Mutating a minibinder against a Lactobacillus ArpU family regulator

The target is an ArpU family transcriptional regulator from Lactobacillus, possibly a single domain of it: MDLFADVDFDKTANRVDKLLKSKLPRLARRCGRSLTDLSSPQLSSASSHSNRTDGQERMMVNSFSIGKVVDAICQTIYHCSDTSRIVLIGNYIKYIPQEQLIMMLPYEKTYYYSQLKPIALNEFADSYDYWQDQCDVELEDKIDLHVYVDN

The starting binder, a 64-residue minibinder, is: DEEERLEALFRSYLEEGDADKFIDLLFAVPERAQRSKNPERRRPFLALAKSMFEIFERYRRRSQ

Every structure and outcome here is computed, so each verdict reflects a prediction and not an experiment.

Mutant 1: what does L46S do in the binder's third helix? The starting design is the first reference, the design to beat, and the model cannot place it reliably on the target, so L46 has no known partner.

Result: a predicted loss. The mutant cannot be placed reliably either, leaving no contacts to explain the difference.

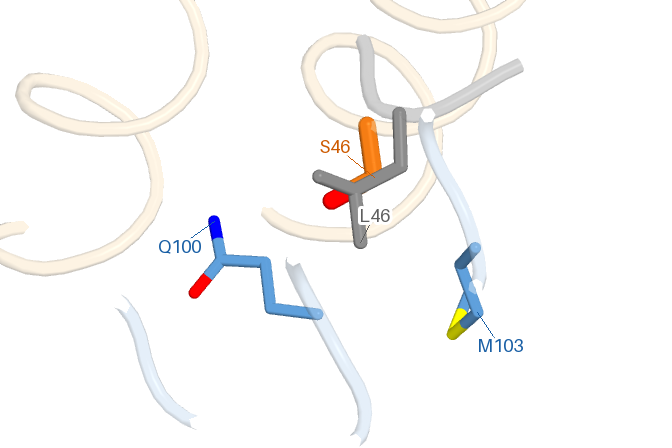
Binder mutation L46S near target Q100 and M103, with the old side chain in gray, the new one in orange and target residues in blue, as in the other close-ups. Here and below, any dashes link polar atoms that lie close in one sampled model; a bond that most other predictions lack is treated as absent in the text.

Mutant 2: how does the binder respond to E31Q in helix 2 with F53Y and R60K in helix 3? None of the old residues has an established contact.

Result: predicted binding is essentially unchanged, and the placement remains uncertain. All three swaps roughly preserve side-chain size, which may be why they matter little.

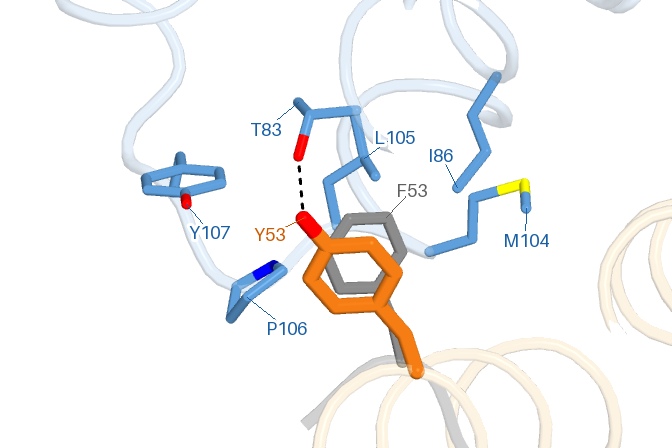
F53Y with target T83, I86 and M104 through Y107.

Mutant 3: what about I23K and E31Y in helix 2 with F53W in helix 3? These put a charge in place of a hydrophobic side chain, a ring in place of an acid, and a larger ring at 53, all where partners are unknown.

Result: this mutant is predicted to bind worse. It has no dependable binding mode, and no single mutation can be blamed.

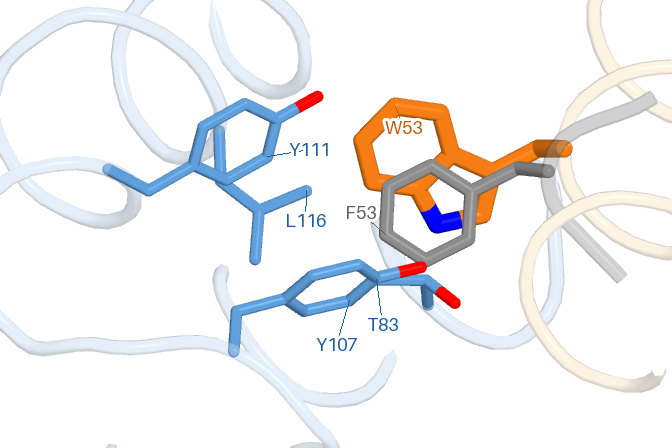
F53W, with the old binder laid onto the new pose, beside target T83, Y107, Y111 and L116.

Mutant 4: what follows from L26A in helix 2 with K50R and F53H in helix 3? The reference still offers no reliable contacts for these residues.

Result: predicted binding declines, and the placement stays unresolved. L26A and F53H both give up hydrophobic surface, a possible cost that no structure confirms.

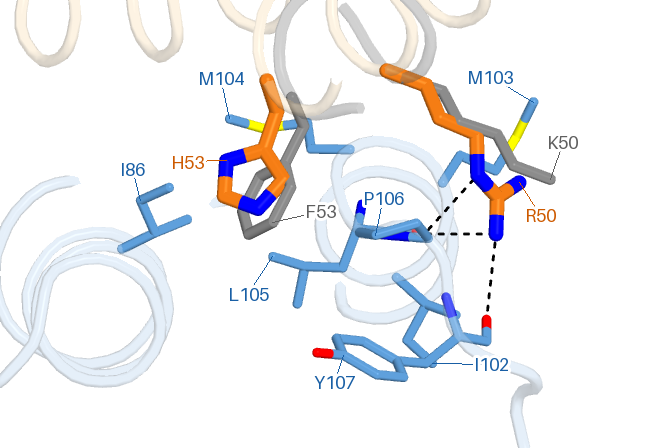
F53H and K50R with target I86 and I102 through Y107.

Mutant 5: how does the binder fare with D20E in helix 2 and L46E and F53G in helix 3? Here too, what the old residues touch is unknown.

Result: a predicted loss, again without a trustworthy complex. Removing two large hydrophobic side chains could be responsible, as could glycine's tendency to destabilize helices.

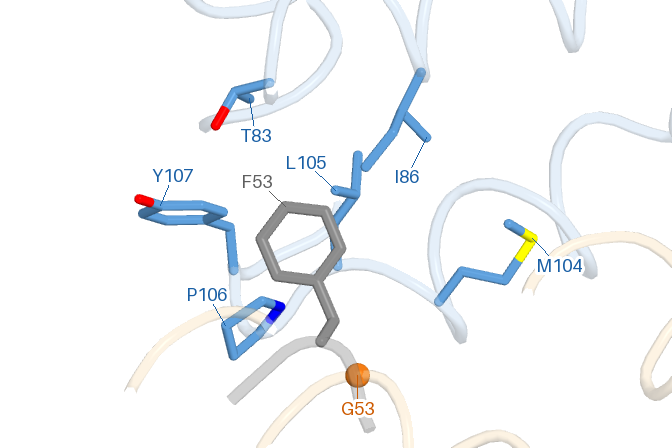
F53G with target T83, I86 and M104 through Y107.

Mutant 6: what does R42S do alone? It replaces a long, positively charged side chain early in helix 3, with no known partner, by a small polar one.

Result: a predicted gain, and this mutant becomes the reference. The model now places the binder with confidence, yet S42 makes no consistent contact with the target, so the contacts do not explain the gain.

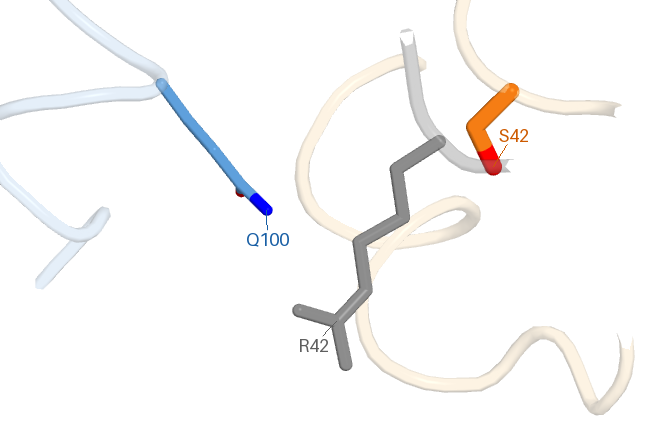
R42S with target Q100.

Mutant 7: what does L46S do in this new background? In the reference, L46 rests against target M103.

Result: a large predicted loss, and the binder can no longer be placed reliably. Leucine suits a methionine neighbor because both are nonpolar, and serine is probably too short and polar to stand in. As the only mutation, L46S accounts for the effect.

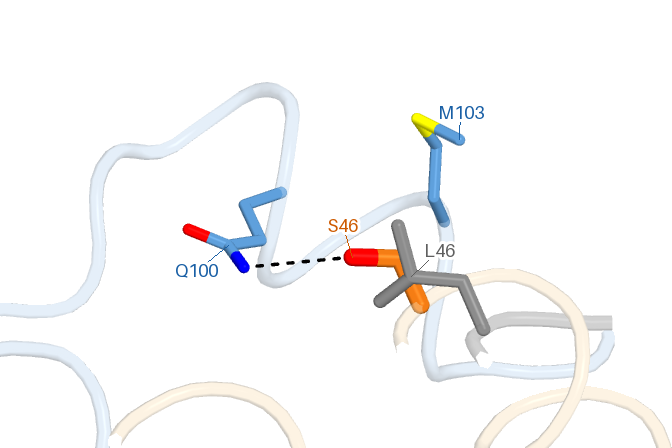
L46S with target Q100 and M103.

Mutant 8: what happens with A19S and P30A, both in helix 2? A19 has no regular partner, while P30 lies against target I96 and M104.

Result: no appreciable predicted change, so the reference stays. S19 grazes target D82 and R85, and A30 keeps proline's partners. A small nonpolar side chain appears sufficient at 30.

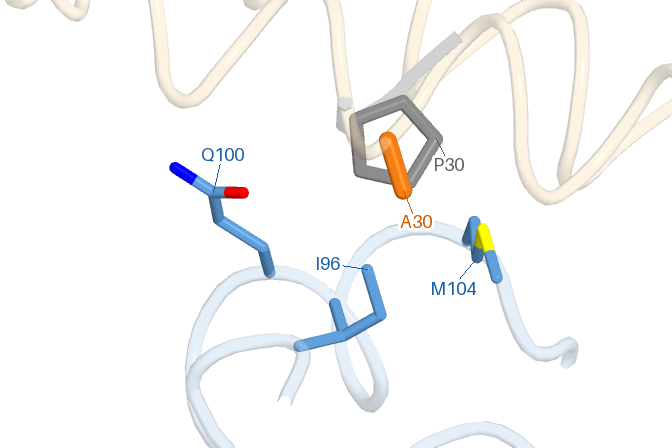
P30A with target I96, Q100 and M104.

Mutant 9: what is the effect of D20Y? In helix 2 of the reference, D20 forms a salt bridge with target R85.

Result: the mutant is predicted to bind worse, and its position on the target becomes uncertain. Tyrosine is bulky and uncharged, so the likely cost is the lost charge pairing with the arginine.

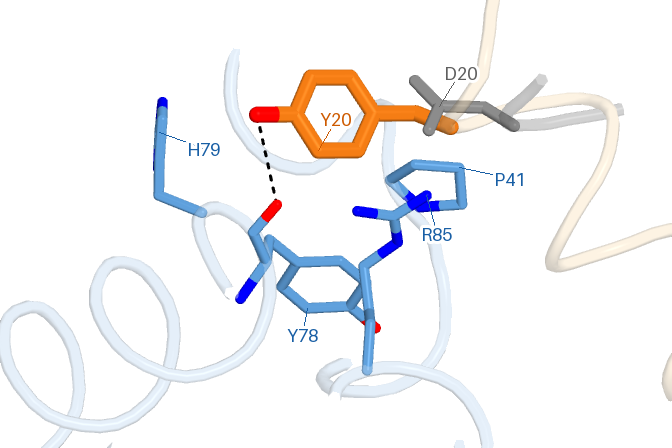
D20Y with target P41, Y78, H79 and R85.

Mutant 10: what do F27L and F56K do together? F27, in helix 2, sits against target I86, I89, G90, K94, I96 and M104. F56, in helix 3, leans on target D82.

Result: a predicted gain, and both mutations enter the reference. L27 covers a smaller area, touching target I89, K94 and I96, while K56 forms a salt bridge with target D82. Elsewhere, binder A49 reaches target M104, binder K50 leaves target P106, and binder E57 loses its hydrogen bonds to target T83 and Y107. Lysine is a more natural partner for aspartate than phenylalanine is, which may explain the gain, but neither mutation is tested alone.

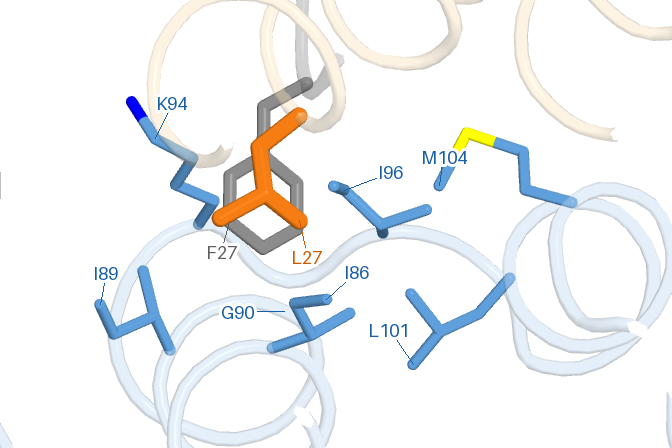
F27L with target I86, I89, G90, K94, I96, L101 and M104.

Mutant 11: how do L26I and P30V play out in helix 2? L26 contacts target I86 and M104, and P30 now contacts target I96, Q100 and M104.

Result: predicted binding falls sharply, and no reliable complex remains. Both new residues are hydrophobic, but they branch close to the backbone, which may crowd the interface or strain the helix. Either or both could be responsible.

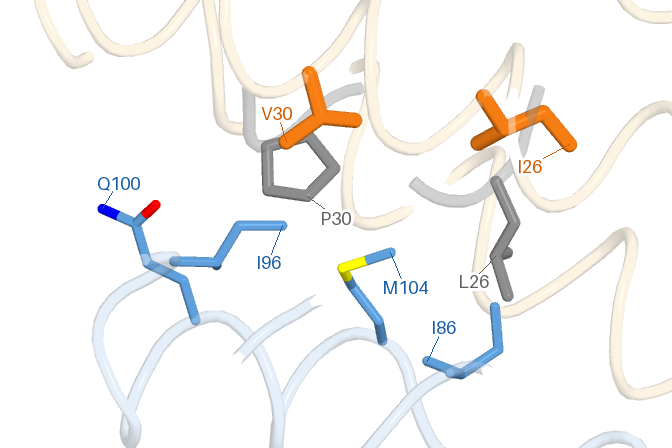
P30V and L26I with target I86, I96, Q100 and M104.

Mutant 12: what does S42R do, restoring the original arginine? S42 has no lasting contact with the target.

Result: this mutant is predicted to bind better and takes over as the reference. R42 finds no steady partner either, but other contacts shift. Binder V29 meets target M104, binder R43 meets target M103, and binder L46 adds target Q100. Binder L27 leaves target I96, and binder Q34 loses both a hydrogen bond to the backbone of target Y95 and its contact with target P97. Since opposite swaps at 42 each give a predicted gain, the effect seems indirect and dependent on the rest of the sequence.

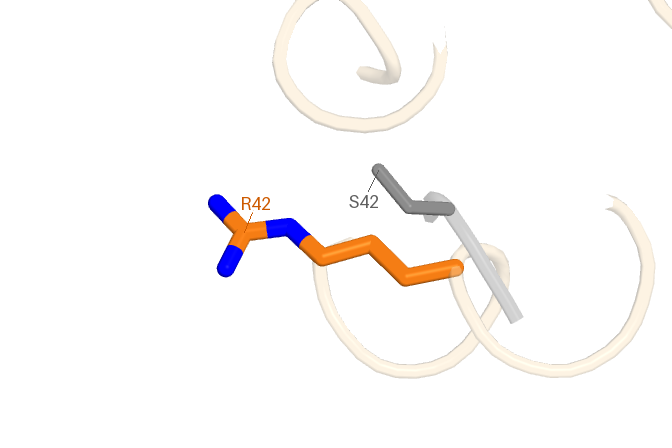
S42R, with no target residue close enough to be drawn.

Mutant 13: what comes of pairing L46S with A49G in helix 3? L46 now lies across target Q100, M103 and M104, and A49 touches target M104.

Result: a large predicted loss, with no dependable placement. Both mutations strip nonpolar surface from beside the target's methionines. L46S alone is very costly in mutant 7, so any added harm from A49G is unclear.

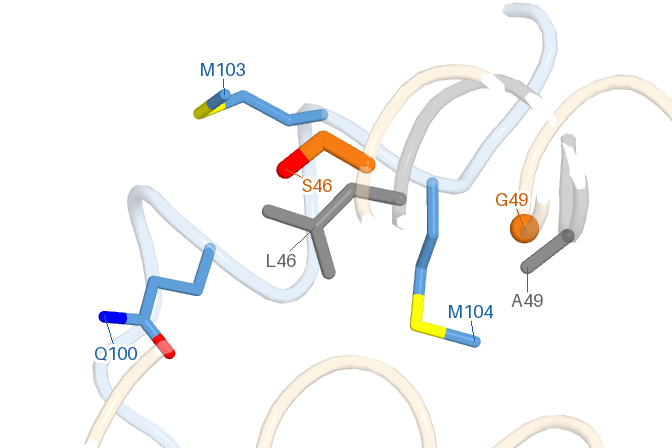
L46S and A49G with target Q100, M103 and M104.

Mutant 14: what about L26F and Q34N in helix 2 with F45L in helix 3? L26 rests on target I86 and M104, whereas Q34 and F45 have no consistent partners.

Result: predicted binding improves, and all three mutations join the reference. F26 keeps leucine's partners and extends to target L105, N34 just brushes target Q100, and L45 stays out of contact. The ring plausibly fills this hydrophobic patch more fully, although the gain belongs to the three mutations together.

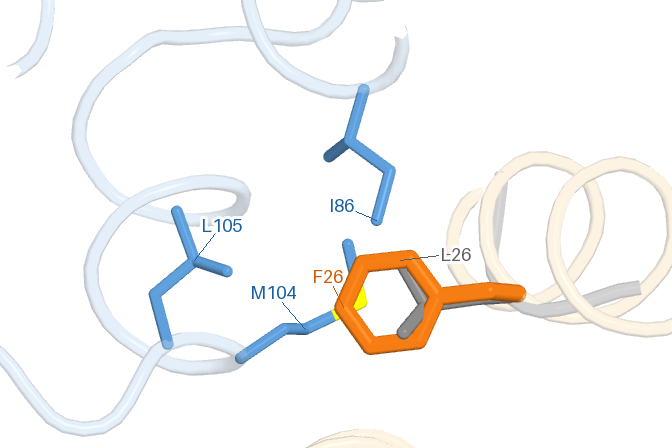
L26F with target I86, M104 and L105.

Mutant 15: how does the reference respond to R11D with L46S? R11, in helix 1, makes no regular target contact, and L46 still covers target Q100, M103 and M104.

Result: the mutant is predicted to bind much worse. D11 has no partner, and S46 only skims the residues that leucine covers. Binder P30 gains a contact with target Q100, which evidently does not compensate. Lost packing at 46 is the likeliest cause, in line with mutant 7.

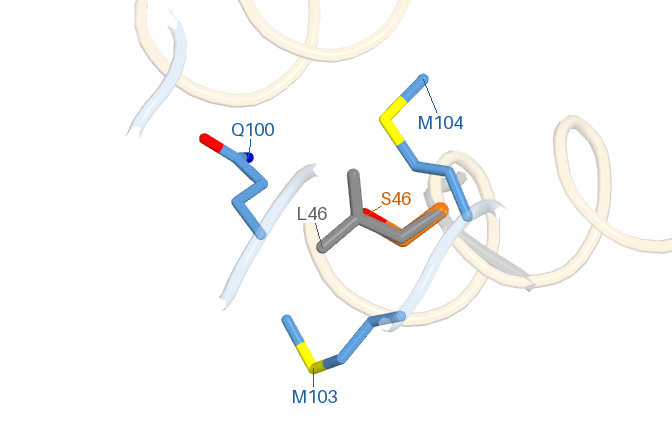
L46S beside target Q100, M103 and M104.

Mutant 16: what do L6F, A19S and R62E do? L6 in helix 1 and R62 in helix 3 have no steady partners, while A19 in helix 2 now lightly touches target D82 and R85.

Result: predicted binding holds about level, and the reference is kept. S19 forms a hydrogen bond with target D82, while F6 and E62 remain out of contact. The new bond may simply replace bonds to water, giving little net benefit.

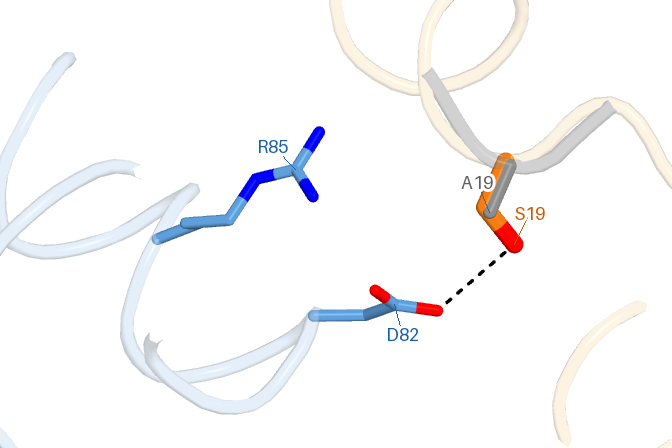
A19S with target D82 and R85.

The best design overall is mutant 14, which carries L26F, F27L, Q34N, F45L and F56K relative to the start. It has a confidently modelled interface and is predicted to bind far better than the starting binder.

Its sequence is: DEEERLEALFRSYLEEGDADKFIDLFLAVPERANRSKNPERRRPLLALAKSMFEIKERYRRRSQ

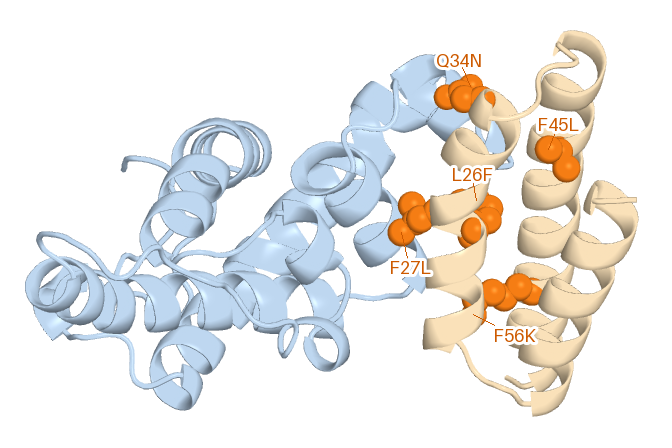
The whole final complex, with the target in pale blue, the binder in pale orange and side chains that differ from the start as orange spheres.

For this target, the predictions favor nonpolar side chains on binder helices 2 and 3 covering a largely hydrophobic surface. The best-supported choice is leucine at 46, against target Q100, M103 and M104. Binder F26 covers target I86, M104 and L105, and binder L27 meets target I86, I89 and K94. Binder V29, A49 and a compact proline or alanine at 30 also surround target M104. An aromatic ring at 53 lies on target T83, I86, L105 and P106, though this position is varied only in combinations and without a reliable complex. Binder I23, R43, K50 and E54 complete the packing.

The predictions also favor complementary charges alongside this surface: an acid at binder position 20 for target R85 and, less certainly, a lysine at 56 for target D82. They argue against serine at 46, tyrosine at 20, and isoleucine at 26 combined with valine at 30, and they show no clear reward for an extra hydrogen bond from position 19.